Reading substitutions in a minibinder for Helicobacter ribonuclease P protein

The binder covers a surface of the Helicobacter ribonuclease P protein component where helices, strands and loops display aromatic side chains among lysines and arginines. All structures and effects described here are a model's predictions, unverified by experiment.

Target sequence: MVTLNTKQDFNRVYRSQKRWHNAYFVLFFREDAQQKRIGFSVSKKVGNAVCRNRIKRRLRAIYRESMLDLRGGDMILLAKNGLDKVAYKTLQSNYKYALIRLGLV

Starting binder, 75 residues: SAEEIKRRYLESLLDAFEDVREHMEEELEEEGTEEEFQELRELFQQDYEEFVAALEAAQRGEASLEPPYYGFLAQ

Co-folded model of the target and the binder:
Amino acid sequence: MVTLNTKQDFNRVYRSQKRWHNAYFVLFFREDAQQKRIGFSVSKKVGNAVCRNRIKRRLRAIYRESMLDLRGGDMILLAKNGLDKVAYKTLQSNYKYALIRLGLV
Amino acid sequence: SAEEIKRRYLESLLDAFEDVREHMEEELEEEGTEEEFQELRELFQQDYEEFVAALEAAQRGEASLEPPYYGFLAQ
């Protein structure tokens, strides 16, 4: 799993045309046939360090599950407030739905 | 109500925009230009307008509101 490394990489993805909002996260995607990379944004307001690390682990898991089928490109997953209280299956299903609706799988 | 759903969606978009700004400025040590953040703000405005159109079409019976929006319904 390759992560986004530079502030310019994050900026380009944040300003991409493909975005998906739901109550749990925002998914940003920038197409790039050459690579698949992931970035995570979890604000301190969402919870303490333990909570934020748990959220990042769950977001990594759903991204990793999708990688084989995912279109080439860079993604950011931005966690919304309250995501720490969401069941994994709910997070997983909403992520998969977002991929379908954005045409990423 | 539809108006409350619109308000909650807008609040969520504004909150997400602020989170992006904080991420870029605080964690990535980049001072974004106001032009860059204005462009992002305009993209989020388009997202809001698309949501409102979809909600209004659903109210007219022309479409179903998509499942991702359920989290903005009243608890």
């Amino acid at each position: 799993m390759v992560t986004l490394n530079t502030k310019q990489d994050f900026n380009r993805v944040y300003r991409s045309q493909k975005r998906w909002h739901n109550a749990y996260f925002v998914l940003f995607f920038r197409e790039d046939a050459q690579q698949k990379r992931i970035g995570f944004s979890v604000s301190k307001k969402v919870g303490n360090a333990v909570c934020r690390n748990r959220i990042k682990r769950r977001l990594r898991a759903i991204y990793r599950e999708s990688m084989l089928d995912l279109r080439g490109g860079d993604m950011i997953l931005l966690a919304k407030n309250g995501l720490d209280k969401v069941a994994y299956k709910t997070l997983q299903s909403n992520y998969k739905y977002a991929l379908i609706r954005l045409g990423l799988v | 109500s539809a108006e409350e759903i619109k308000r909650r969606y807008l609040e969520s978009l504004l909150d997400a925009f602020e989170d992006v700004r904080e991420h870029m400025e605080e964690e990535l040590e980049e001072e974004g230009t106001e032009e860059e953040f204005q462009e992002l703000r305009e993209l989020f405005q388009q997202d809001y307008e698309e949501f409102v159109a979809a909600l209004e079409a659903a109210q007219r019976g022309e479409a179903s509101l998509e499942p991702p929006y359920y989290g903005f319904l009243a608890q």

Mutant 1. Binder Leu28, in a loop, rests against target Lys7 and Phe10. Is predicted binding worse or better with L28D?

Result: Neither; about unchanged. Asp28 finds no lasting partner, suggesting that the leucine's contacts are dispensable. The starting design remains the running best.

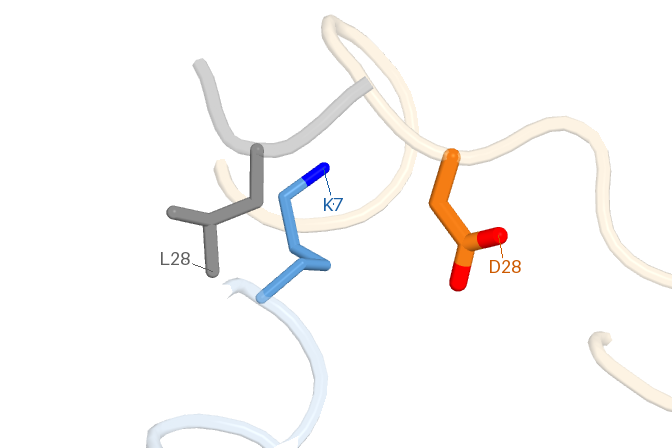
L28D near target Lys7, with the old side chain overlaid in gray, the new in orange and the target in blue. In every panel, a dashed line is a polar contact in that particular model; the description keeps to bonds found in a majority of the models.

Mutant 2. Binder loop residue Pro68 lies against target Trp20 and Tyr97. Would P68D strengthen the modelled grip?

Result: Yes, it strengthens predicted binding, and P68D is carried forward. Asp68 only grazes target Asn94, but binder Tyr69 now meets target Tyr97, and binder Tyr70 forms a backbone-to-backbone hydrogen bond with target Ala23. Removing the rigid proline may let the loop settle differently.

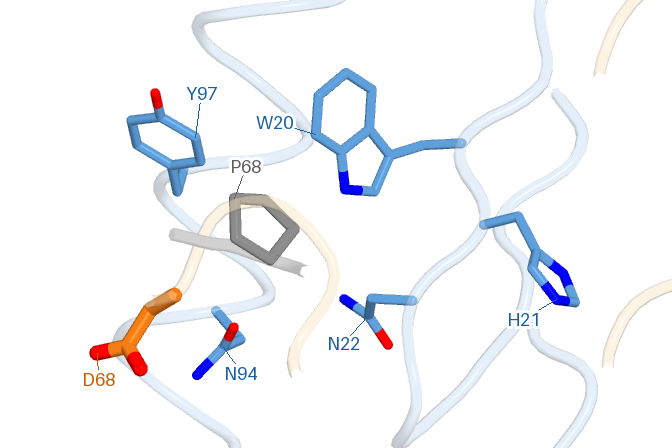
P68D with target Trp20, Asn94 and Tyr97.

Mutant 3. Binder Lys6, in the first helix, has no steady target contact. True or false: K6L would cost some predicted binding.

Result: False; predicted binding is retained. Leucine also stays clear of the target, which probably explains the indifference. The substitution is not kept.

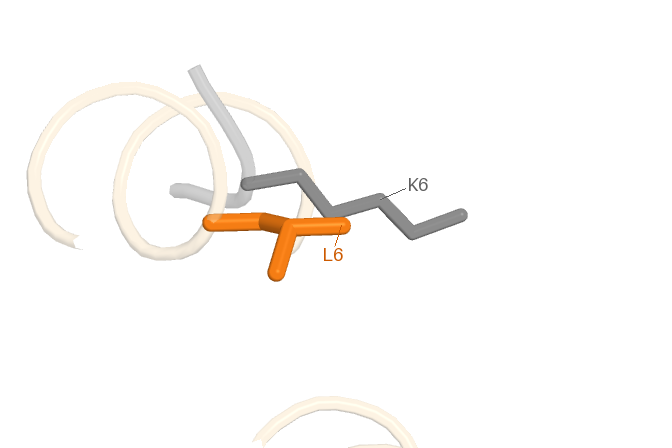
K6L, with no target residue nearby.

Mutant 4. In the binder's helices, Val20 touches target Tyr14 and Phe28, Leu40 brushes Tyr14, and Asp47 forms a salt bridge with target Arg19. Suppose someone swaps in V20I/L40I/D47I. Would that be a predicted upgrade?

Result: No, a large downgrade. Ile20 adds target Leu78 and Ile40 lies against target Tyr14 and Arg15, but Ile47 meets Arg19 without balancing its charge. The lost salt bridge or crowding could be responsible.

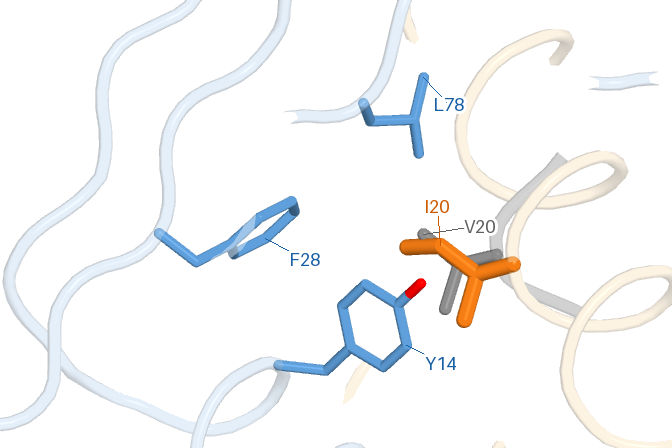
V20I with target Tyr14, Phe28 and Leu78.

Mutant 5. Binder Asp19, in the first helix, pairs with target Lys45 and touches Leu78. Could D19G give a tighter predicted hold?

Result: No, the modelled hold stays similar, and the running best stands. Gly19 skims target Ser41 and Leu78. A new hydrogen bond from binder Glu22 to target Ser43 may help offset the missing salt bridge.

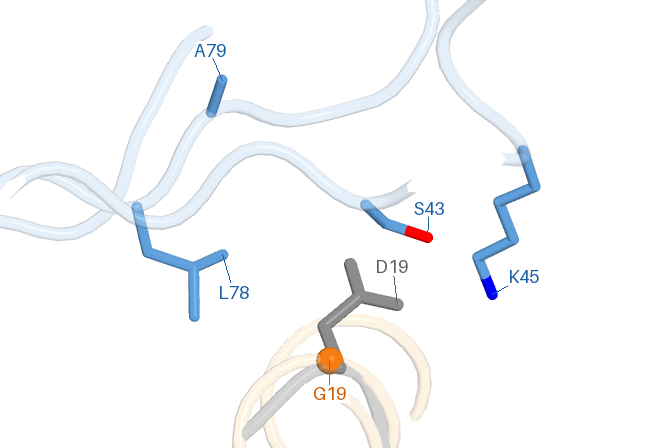
D19G with target Ser43, Lys45 and Leu78.

Mutant 6. On the binder's first helix, Phe17 has no steady target partner and Met24 touches target Asn11 and Tyr14; binder Leu28 meets target Lys7 and Phe10. Is predicted binding lower or higher after F17Y/M24L/L28Y?

Result: Higher, and this becomes the running best. Leu24 adds target Lys7 and Tyr28 adds target Thr6, both keeping the earlier partners, while Tyr17 stays off the interface. Broader packing may help, though no substitution can be credited alone.

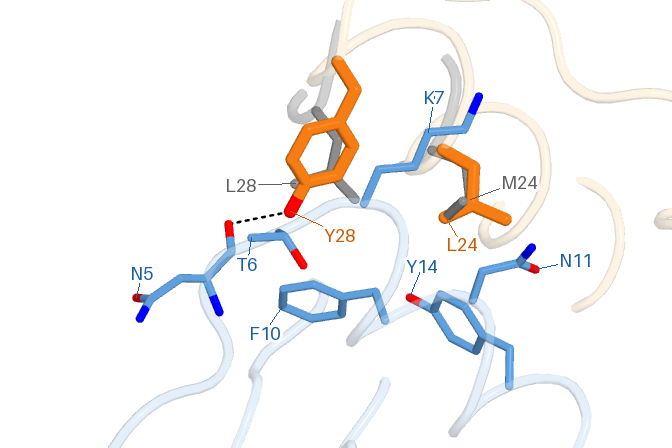
M24L/L28Y with target Thr6, Lys7, Phe10, Asn11 and Tyr14.

Mutant 7. Binder Val20 sits against target Tyr14. Is predicted binding worse or better with V20A?

Result: Much worse. Ala20 still reaches Tyr14, but target Lys80 loses its backbone hydrogen bond with binder Ser12 and its salt bridge with binder Asp15. Valine's bulk may keep the first helix seated.

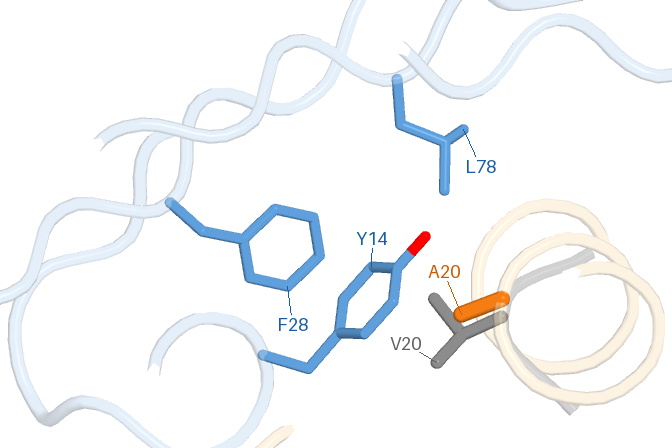
V20A with target Tyr14, Phe28 and Leu78.

Mutant 8. Binder Ile5 and Glu18, in the first helix, lack steady target contacts, while Val20 meets target Tyr14. Would I5A/E18D/V20A strengthen the modelled grip?

Result: No, it greatly weakens the predicted grip. Ala5 and Asp18 engage nothing on the target, and the same links to target Lys80 disappear. V20A is probably enough to explain this.

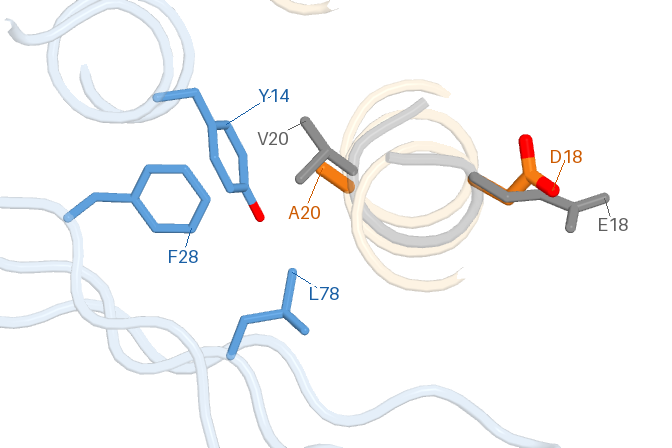
E18D/V20A with target Tyr14, Phe28 and Leu78.

Mutant 9. Binder Tyr9, in the first helix, touches target His21; Val20 touches target Tyr14; and loop residue Gly71 grazes target Ala23 and Tyr24. True or false: Y9F/V20A/G71Q would cost some predicted binding.

Result: True, predicted binding is lost. Phe9 and Ala20 keep their partners, and Gln71 hydrogen-bonds to target Asn94 and the Ala23 backbone. However, binder Asp15 loses its salt bridges to target Lys45 and Lys80, perhaps partly through V20A.

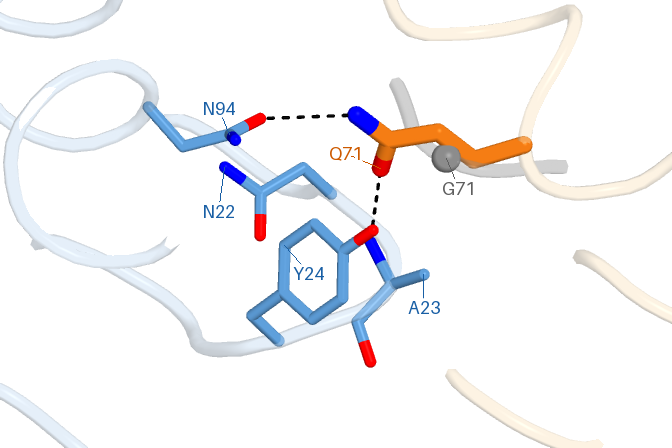
G71Q with target Ala23, Tyr24 and Asn94.

Mutant 10. Binder Val20 and Leu24 share target Tyr14, with Leu24 also touching Lys7 and Asn11. Binder Glu36, in the second helix, brushes target Asn11 and Arg15. Would swapping in V20I/L24Y/E36H be a predicted upgrade?

Result: No, a steep downgrade. Ile20 adds target Phe28 and Leu78, Tyr24 hydrogen-bonds to target Asn11, and His36 settles against target Asn11 and Arg15. Yet target Tyr14 loses contact with binder His23 and position 24, suggesting that the bulkier residues disturb the fit around its ring.

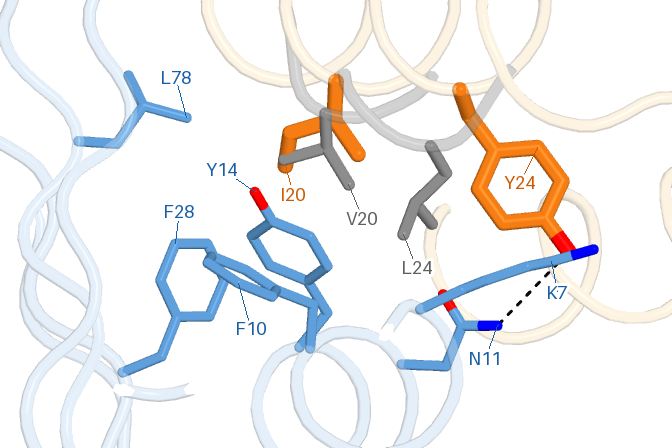
V20I/L24Y with target Lys7, Asn11, Tyr14 and Phe28.

Mutant 11. Binder Phe51, in the second helix, makes no lasting target contact. Could F51Y give a tighter predicted hold?

Result: No, a looser one is expected. Tyr51 also stays off the target, and binder Glu66 gains contact with target Tyr97. The contacts do not explain the decline.

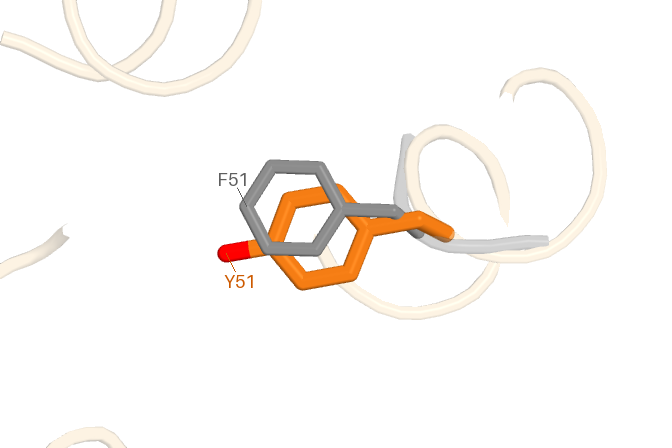
F51Y, with no target residue nearby.

Mutant 12. Binder Leu43, in the second helix, lies along target Arg15 and Arg19, with a backbone hydrogen bond to the latter. Binder Phe51 has no target partner, and Gly71 skims target Ala23 and Tyr24. Is predicted binding lower or higher after L43V/F51Y/G71Q?

Result: Far lower. The shorter Val43 keeps only its packing against Arg19, and Tyr51 remains unengaged. Gln71 forms its hydrogen bonds, but binder Tyr69 and Tyr70 lose packing. Several losses probably combine.

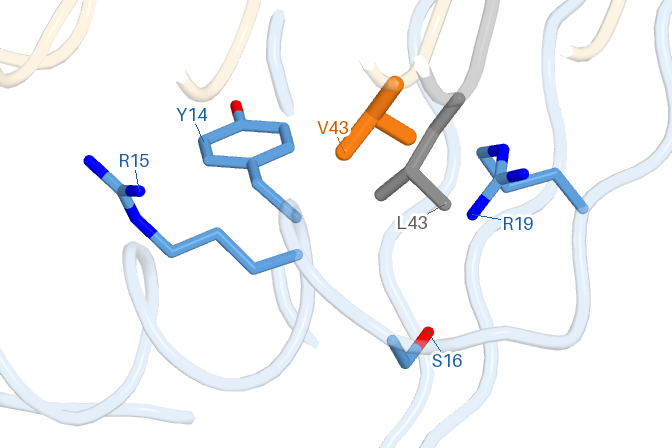
L43V with target Arg15 and Arg19.

Mutant 13. Binder Gly71 lightly touches target Ala23 and Tyr24. Is predicted binding worse or better with G71Q alone?

Result: Worse. Gln71 hydrogen-bonds to target Ala23 and Asn94, but binder Tyr69 leaves target Asn94 and Tyr97, and binder Tyr70 leaves target Trp20. Glycine may permit a loop shape whose aromatic packing outweighs the new bonds.

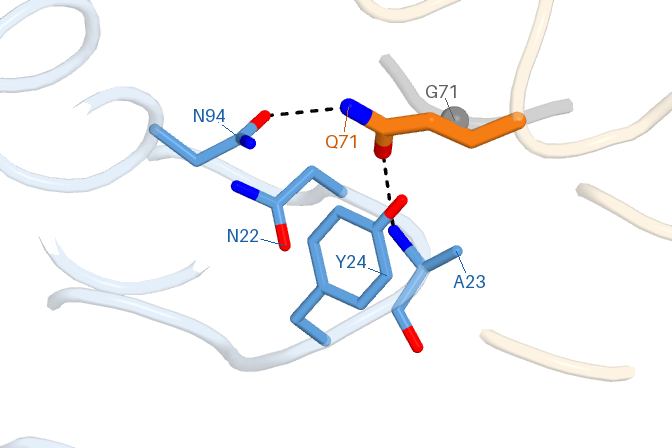
G71Q with target Asn22, Ala23, Tyr24 and Asn94.

Mutant 14. Binder Ala74, in the terminal loop, has no steady target contact. Would A74Q strengthen the modelled grip?

Result: No, it weakens the predicted grip. Gln74 gains no partner, and the backbone hydrogen bond between binder Tyr70 and target Ala23 disappears, possibly because the loop shifts.

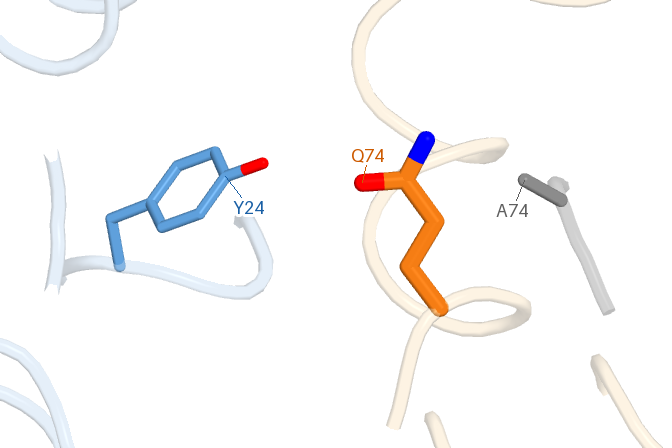
A74Q, old and new overlaid, near target Tyr24.

Mutant 15. Binder Leu13, in the first helix, touches target His21; Val20 meets target Tyr14; and Phe51 lies off the interface. True or false: L13V/V20A/F51Y would cost some predicted binding.

Result: True, predicted binding drops. The substituted positions show unchanged contacts, but binder Leu43 and Phe44 stop packing against target Arg19. V20A and F51Y each hurt alone, so the part played by L13V is unclear.

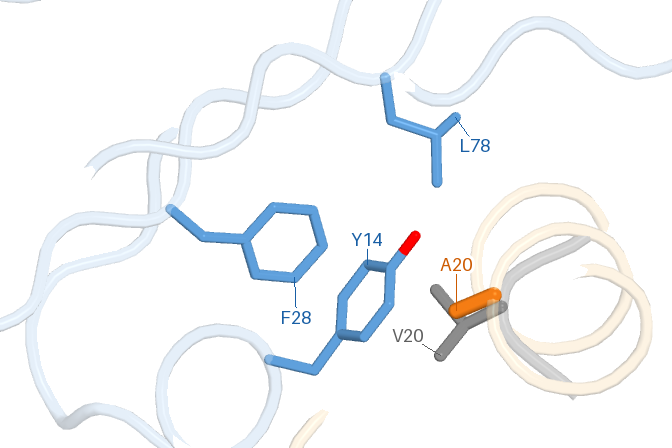
V20A with target Tyr14, Phe28 and Leu78.

Mutant 16. Binder Tyr9 touches target His21, Tyr28 covers target Thr6, Lys7 and Phe10, and Leu43 lies along target Arg15 and Arg19. Suppose someone swaps in Y9S/Y28K/L43E. Would that be a predicted upgrade?

Result: No, a large downgrade. Glu43 gains a salt bridge to Arg19 but leaves Arg15, while Ser9 and Lys28 make no lasting contact. The new charge pair apparently cannot replace so much packing.

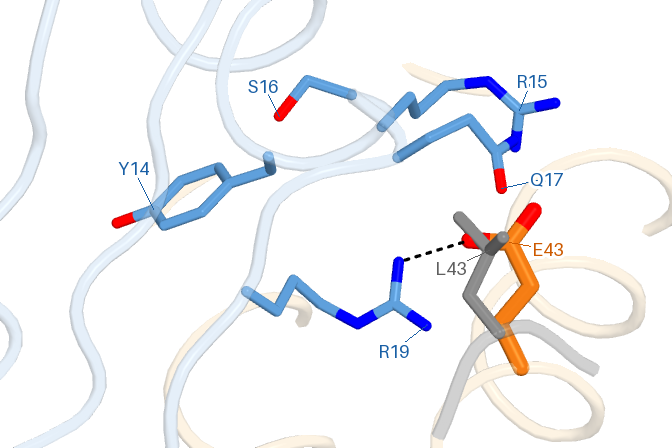
L43E with target Arg15 and Arg19.

The best design overall is mutant 6, which carries F17Y/M24L/L28Y/P68D. It is predicted to bind far better than the start, with a confidently modelled interface.

Final binder: SAEEIKRRYLESLLDAYEDVREHLEEEYEEEGTEEEFQELRELFQQDYEEFVAALEAAQRGEASLEPDYYGFLAQ

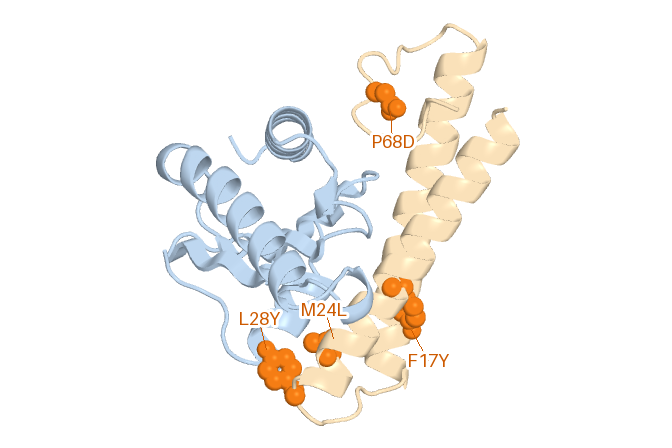
The final complex, with the target pale blue, the binder pale orange and the substituted side chains as orange spheres.

The predictions favor a close fit around target Tyr14, supplied by binder Val20, His23 and Leu24, with Tyr28 covering target Lys7 and Phe10. Keep valine at binder position 20: alanine hurts alone, and isoleucine appears only in losing combinations. Binder Tyr9, Leu13 and Phe44 provide aromatic and aliphatic packing around target His21.

The target's basic residues take acidic partners in the favored design: binder Asp15 pairs with target Lys45 and Lys80, Glu30 with target Lys7, Glu39 with target Arg15, and Asp47 with target Arg19. Binder Leu43 adds nonpolar contact along both arginines, whereas binder Asp19 appears dispensable.

In the binder's terminal loop, the predictions favor aspartate over proline at 68 and small residues at 71 and 74, leaving Tyr69 and Tyr70 against the target. They argue against trading that packing for extra hydrogen bonds, and against assuming that a position off the interface, such as binder Phe51, is free to change.